Engineer: What surface does this nanobody cover on its target, the pilus assembly protein PilZ from Bacillaceae?

The target sequence: MLKIGDVIILEHFYADSYGSYKCKLVEKRGSDLYIDYPLNIETGKNVYLLEGTLLKAVFTGEGGSRFQFSTEVKGRAKESIPMLVLAGPALDSLVKVQRRQYVRVETPIDVAVLSVESGKPLFTAVTEDFSAGGAALLAASKESLHAGMELECLLVFPMQGGEYKYKKVKSRVIRIQEAMPGINKISIQFIGTNGIDRQLFLRFCFDRQLDQKKKGLLIHG

The starting nanobody: EVQLVESGGGLVQAGGFLRLSCELRGSTFTNYAAAWFRQAPGKEREFVAGMTGKTYYNEFVKGRFTISRDNAKSTVYLQMSSLKPEDTAIYFCARGSPNLVEFSDEAMDYWGRGTQVTVSS

Predicted structure:
Amino acid sequence: MLKIGDVIILEHFYADSYGSYKCKLVEKRGSDLYIDYPLNIETGKNVYLLEGTLLKAVFTGEGGSRFQFSTEVKGRAKESIPMLVLAGPALDSLVKVQRRQYVRVETPIDVAVLSVESGKPLFTAVTEDFSAGGAALLAASKESLHAGMELECLLVFPMQGGEYKYKKVKSRVIRIQEAMPGINKISIQFIGTNGIDRQLFLRFCFDRQLDQKKKGLLIHG
Amino acid sequence: EVQLVESGGGLVQAGGFLRLSCELRGSTFTNYAAAWFRQAPGKEREFVAGMTGKTYYNEFVKGRFTISRDNAKSTVYLQMSSLKPEDTAIYFCARGSPNLVEFSDEAMDYWGRGTQVTVSS
């Protein structure tokens, strides 16, 4: 459970920006959480978050498990120190965060990225890694992408025997990083994958993991 | 070309007042966030006052400084009163997105060159 003194990581995904901040819980009053002023994790500077800003809060509970909840900046208070007031989690709204539920394999898969709204092609990419829960995409730098954006990805799976299988999966952009000049690494999470597609993704990852072990043995031999 | 031009800085004695102006040329403040930041010698640039549909103030200037705007003139103002030597800094005007969620160097689109404010004791 969230306790006084706990470190809370706050994140937002708005428009074309991502923010990540560190703070400590100073006090609880009713359903409200009072935190010290948040520091931007990347810059180390205090930031002035606006009232009404929607955030995802993540903290570590007893036993080392991580939990998340949605929150909002409600206002400011000053008593012994300047504080920010956040909405506390609603009853039963805490979600246990699983960092990696599925094995990831480093394998290239061709991907066509489509607009969720129009179905129109946006760009093509290739995976750096893939799992049943998401992928890291390598693509030419694009100014229209931002964290939190939803995309539809058409995955092109090379199967044994030279056959290809095509699967569309709804995804959310988690972060965008420069991998090299002119190339971005776009981390995505799959949303709402059905059971049949999940089993295909799992089998593909298993087969590729096994195949990579065989290639490793041949290189040594 | 979008350009922010600050004016109104200068030398003033402690307890005095100044009014800073920031004219936006080549675009508009209408529906955008506006902000003043400052940077003292050897320090990081810091948020002073900002304006969206509401006004926001860093704690160290609250009650002493007032931000306002005149959209018809594409101009933002900072009325500074009860000035202290620690207010000595270069003051920068900035514009940000309509969907701004924080005032920070990273969140602002355009910056002025700054205007020097010096408060003597």

Analyst: It covers a loop bearing target residues Y48, L49 and L50, along with neighbouring strands. Every structure and outcome here is a computed prediction, with no measurement behind it. Numbering is sequential along each chain, not by an antibody scheme.

Engineer: The first trial changes the binder's CDR3, with V to Y at position 101. The valine packs against target H12, Y14 and T53, and its backbone hydrogen-bonds to L50 and T53. What happens?

Analyst: The mutation is predicted to be neutral, so the starting design remains the baseline, our best so far. Tyrosine keeps only the H12 packing, but both backbone bonds survive, which may explain the tolerance.

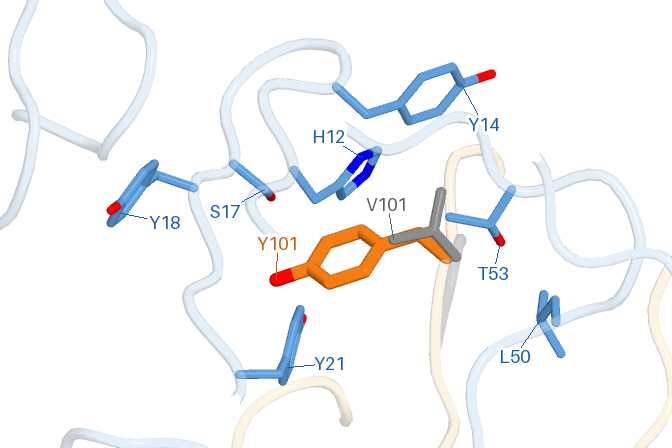
V to Y at position 101, with the old side chain gray, the new one orange, and target residues including H12, Y14 and T53 blue. Here and below, any dashes link polar atoms that lie close in one sampled model; the discussion ignores those that don't recur across predictions.

Engineer: What if that mutation comes with Y to I at position 57, a CDR2 residue that grazes target Y48?

Analyst: Predicted binding is about unchanged. I57 also just brushes Y48, while Y101 lies against target H12 and S17, apparently an even trade.

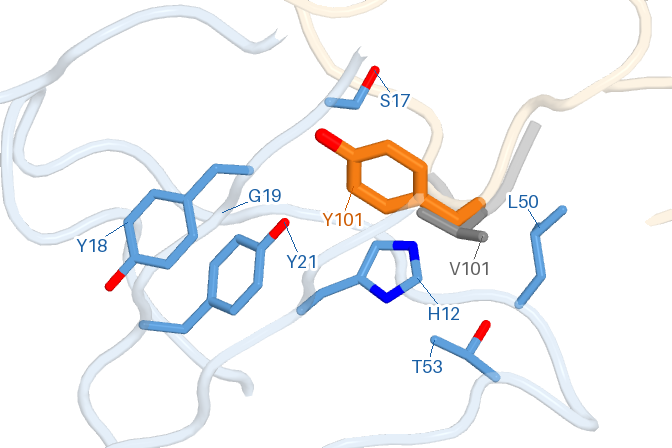
V to Y at position 101, near target H12, S17 and Y21.

Engineer: And V to Y at position 101 with T to S at position 30, in CDR1, which has no lasting target contact?

Analyst: The predicted effect is again neutral, and the baseline stands. S30 stays off the interface, and Y101 repeats its contacts from the previous trial.

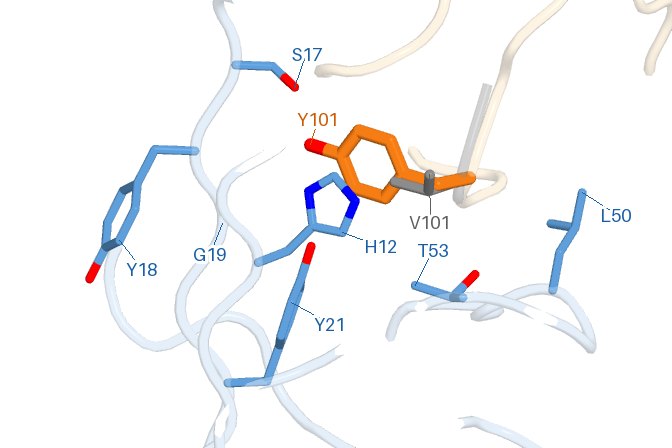
V to Y at position 101, beside target H12, S17 and T53.

Engineer: Next come G to R at position 53, Y to I at position 57 and V to H at position 101. The glycine has no stable partner on the target.

Analyst: This set is predicted to be beneficial and becomes the baseline. H101 rests on target Y14 and keeps both backbone bonds, R53 finds no lasting partner, and I57 still grazes Y48. These contacts don't explain the gain, and no single mutation can claim it.

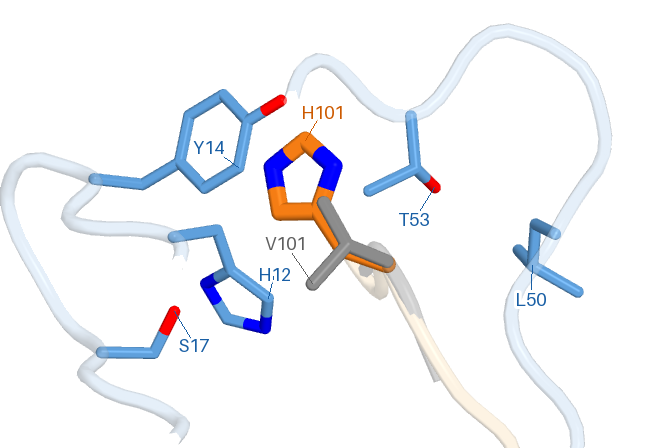
V to H at position 101, with target Y14, L50 and T53.

Engineer: What about Y to W at position 56 with E to V at position 102? The tyrosine contacts target Y48 and L50. The glutamate hydrogen-bonds to target H12 and Y21 and leans on Y21 and L49.

Analyst: The modelled interface improves, and both are carried forward. W56 additionally reaches target E51, and V102 sits against target V47 and L49. Binder N58 gains packing with Y48, E59 a salt bridge to target R76, and E106 a hydrogen bond to target T43. More nonpolar surface probably suits this hydrophobic loop, though the two contributions can't be separated.

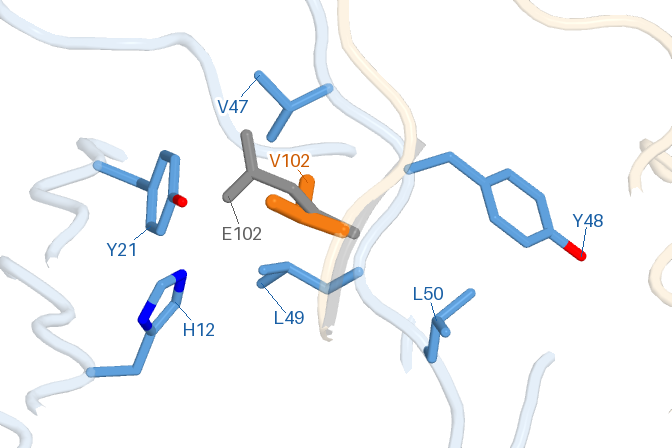
E to V at position 102, near target Y21, V47 and L49.

Engineer: Binder F103 packs against target Y48 and L50 and pairs backbones with Y48. How does F to R at position 103 fare?

Analyst: It is predicted to impair binding severely, and no reliable binding arrangement emerges. A charged group is probably a poor substitute for a ring on this nonpolar patch.

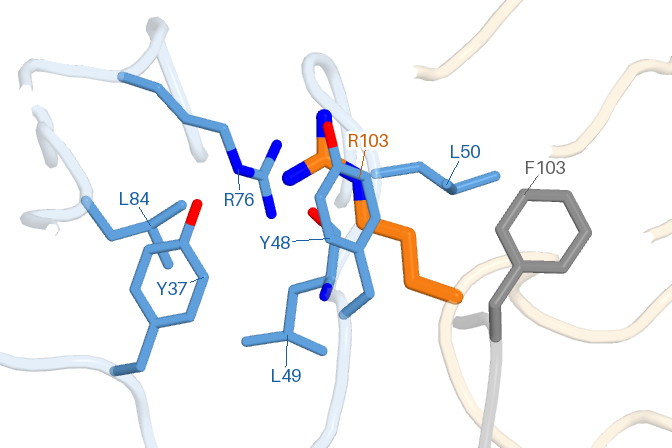
F to R at position 103, laid onto the earlier pose beside target Y48 and L50.

Engineer: Take H to I at position 101, F to M at position 103 and S to D at position 104. The histidine touches target Y14, the phenylalanine Y48 and L50, and the serine V47.

Analyst: The predicted effect is strongly negative. I101 meets target H12 and T53, M103 keeps the ring's partners, and D104 adds a hydrogen bond to target N40. Binder E44 gains a salt bridge to K45, but E59 loses its links to target Y37 and R76, and E106 its bond to T43. Those losses or the missing ring may be responsible.

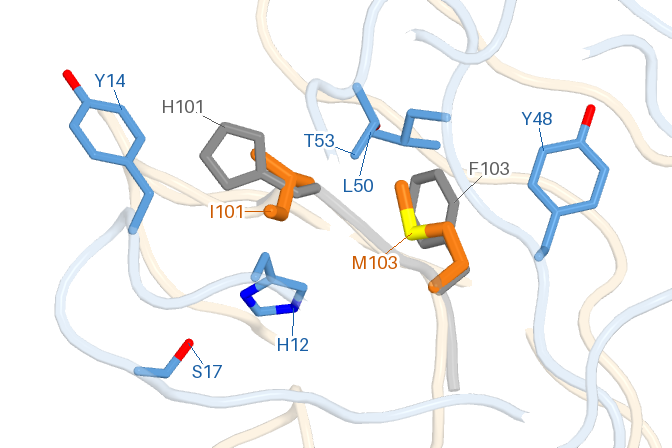
H to I at position 101 and F to M at position 103, with target H12, Y48 and L50.

Engineer: And N to R at position 99, where asparagine hydrogen-bonds to target D16?

Analyst: That is predicted to be neutral and isn't kept. Arginine holds no steady contact, suggesting the bond contributes little.

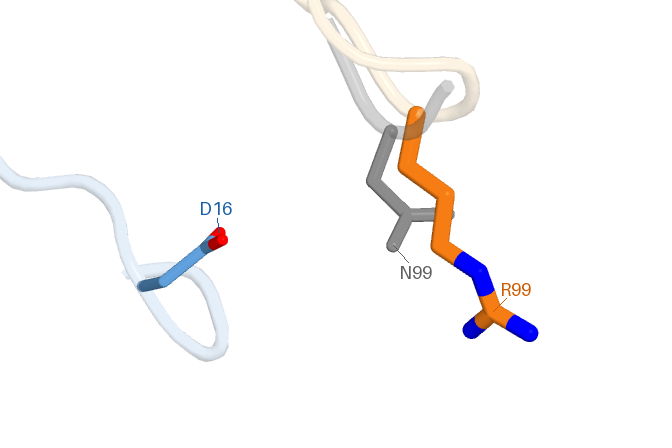
N to R at position 99, near target D16.

Engineer: How about L to G at position 100 with V to P at position 102? The leucine skims target L50, and the valine contacts V47 and L49.

Analyst: The pair is predicted to diminish binding sharply, leaving the nanobody's placement uncertain. Glycine adds flexibility and proline restricts the backbone, so either could distort the stretch that pairs with the target loop.

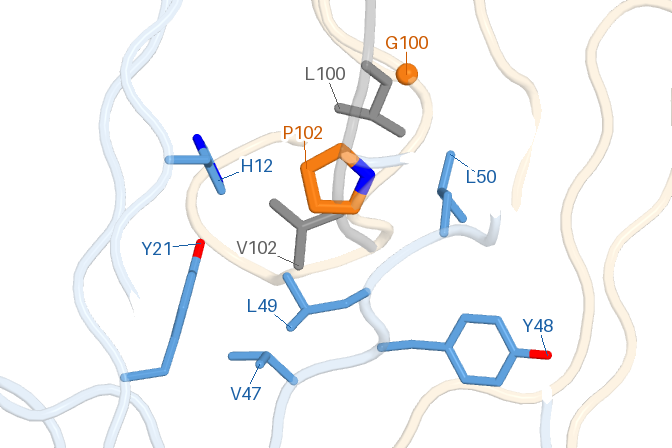
V to P at position 102 and L to G at position 100, overlaid on the earlier pose by target V47, L49 and L50.

Engineer: Binder N58 lies against target Y48. What does N to F at position 58 do?

Analyst: It is predicted to be highly deleterious. There is no dependable complex to inspect, but the ring may be too bulky for that spot.

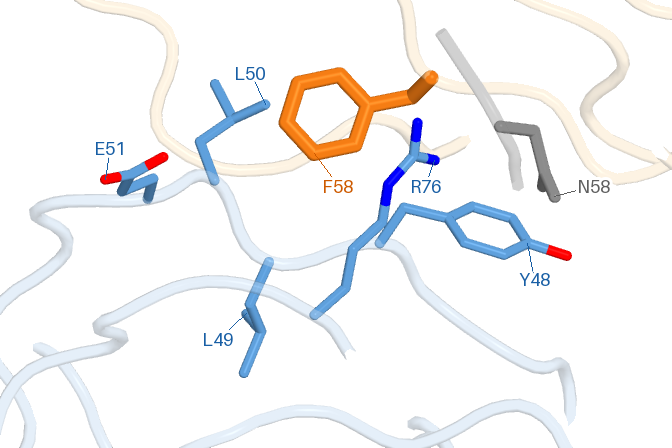
N to F at position 58, with target Y48, L50 and R76.

Engineer: What of F to H at position 103, the ring on target Y48 and L50?

Analyst: The predicted effect is very negative, with no convincing pose. Histidine is aromatic but smaller and more polar, so hydrophobic bulk seems to matter here.

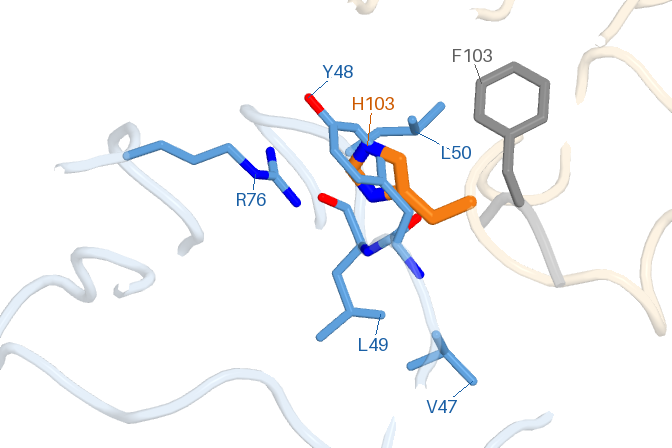
F to H at position 103, placed on the earlier pose near target Y48 and L50.

Engineer: And H to Y at position 101, where histidine rests on target Y14?

Analyst: This is predicted to boost binding and joins the baseline. Y101 packs against target H12, Y21, L49 and T53, keeps both backbone bonds, and hydrogen-bonds to Y21. That bond is absent from the earlier tyrosine trials, so replacing binder E102, itself a partner of Y21, may have opened the way.

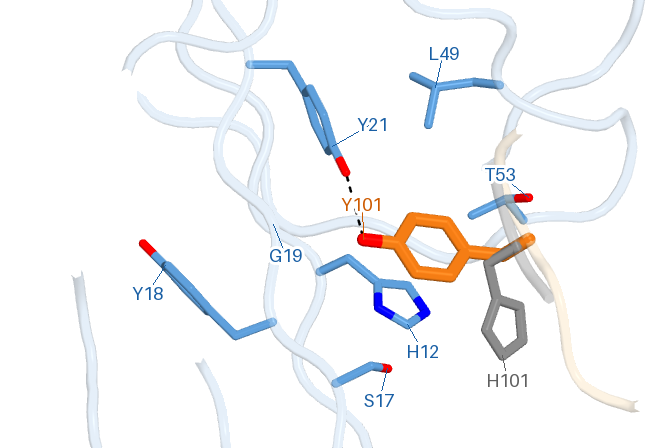
H to Y at position 101, among target H12, Y21, L49 and T53.

Engineer: Now consider T to Q at position 52, Y to V at position 101 and E to S at position 106. The threonine brushes target L50, the tyrosine has those new contacts, and the glutamate touches and hydrogen-bonds to T43.

Analyst: The modelled interface deteriorates greatly. V101 reaches target Y14 but loses Y21, L49 and the backbone bond to T53. S106 lets go of T43, Q52 remains marginal, and binder E44 picks up target K45. The losses at 101 and 106 plausibly add up.

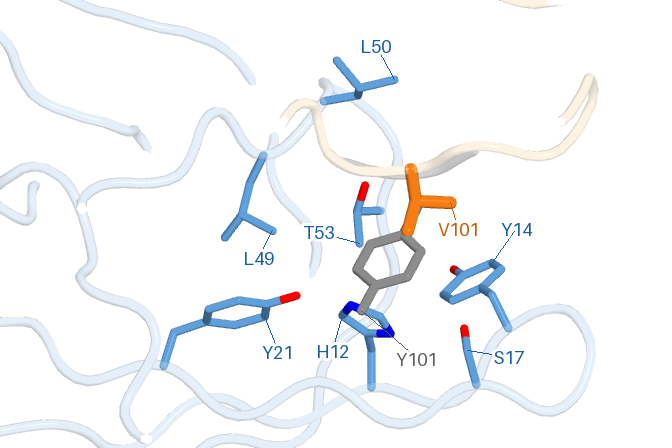
Y to V at position 101, with target H12, Y14 and Y21.

Engineer: What about Y to E at position 101, V to T at position 102 and S to D at position 104? The tyrosine sits by target Y21, the valine spans V47 to L49, and the serine touches V47.

Analyst: Together they are predicted to impair binding badly, and no trustworthy arrangement is found. Two acids and a hydroxyl are probably costly to bury against this largely nonpolar surface.

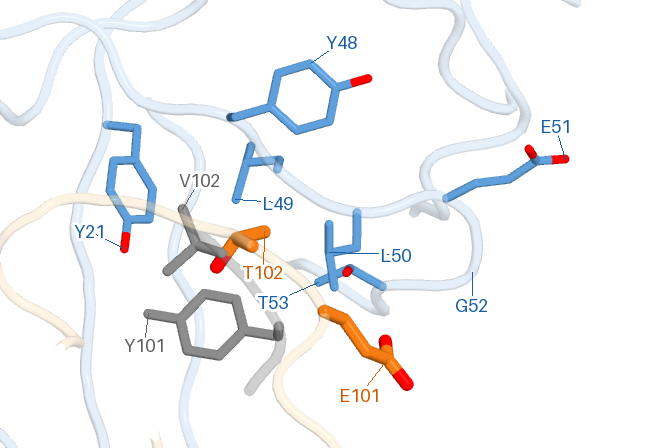
Y to E at position 101 and V to T at position 102, superimposed on the earlier pose near target Y21 and L49.

Engineer: And Y to F at position 101 alone, given the tyrosine's hydrogen bond to target Y21?

Analyst: It is predicted to be deleterious. Phenylalanine retains the packing and backbone bonds and adds target S17, but cannot hydrogen-bond to Y21, which suggests the hydroxyl matters.

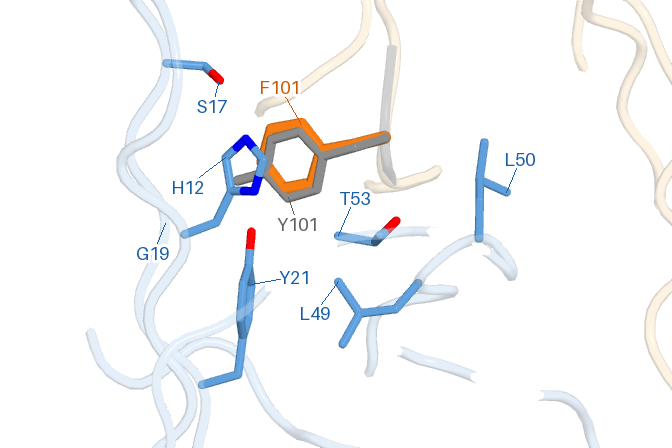
Y to F at position 101, beside target S17, Y21 and L49.

Engineer: How do I to V at position 57, E to W at position 59 and S to F at position 104 fare? The isoleucine's backbone now bonds to target Y48, the glutamate grazes Y37 and K78, and the serine touches V47.

Analyst: The predicted effect is negative, so the baseline holds. V57 keeps its bond, W59 covers target Y37, K78 and P82, and F104 adds target Y18, as do binder positions 100 to 102. However, V102 loses Y48 and E106 loses T43, so the added bulk may shift CDR3.

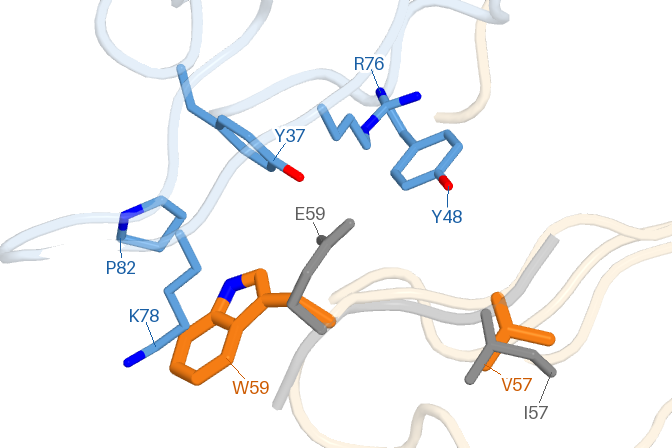
E to W at position 59 and I to V at position 57, with target Y37, Y48, K78 and P82.

Engineer: Which design comes out best?

Analyst: The one carrying R53, W56, I57, Y101 and V102, which is predicted to bind far better than the start, with a confidently modelled interface.

Its sequence: EVQLVESGGGLVQAGGFLRLSCELRGSTFTNYAAAWFRQAPGKEREFVAGMTRKTWINEFVKGRFTISRDNAKSTVYLQMSSLKPEDTAIYFCARGSPNLYVFSDEAMDYWGRGTQVTVSS

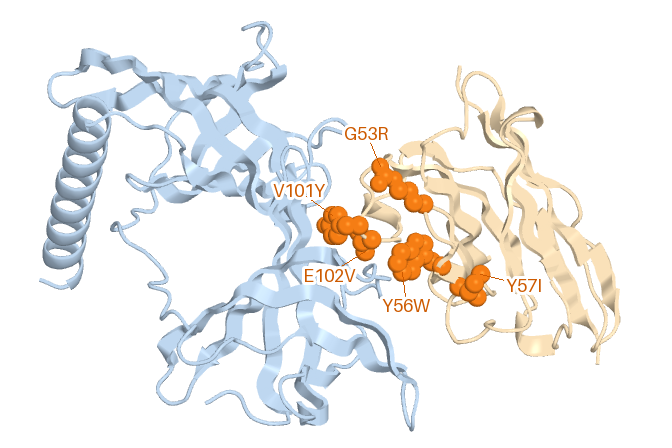
The final complex, with the target pale blue, the binder pale orange and side chains that differ from the start as orange spheres.

Engineer: So what does this target want from a binder?

Analyst: The predictions favor a CDR3 whose backbone pairs with target L50 and Y48 through positions 101 and 103. They prefer tyrosine at 101 when it can bond to target Y21, a small hydrophobic residue at 102 and phenylalanine at 103. Binder F47, W56 and the backbone of I57 also engage target Y48, while D105 forms a salt bridge with target K45 and E106 bonds to T43. They disfavor polar or charged replacements at 103 and a bulky ring at 58. Judging only from combined mutations, they also discourage glycine, proline or acids in the stretch from 100 to 104, and large aromatics at 59 and 104.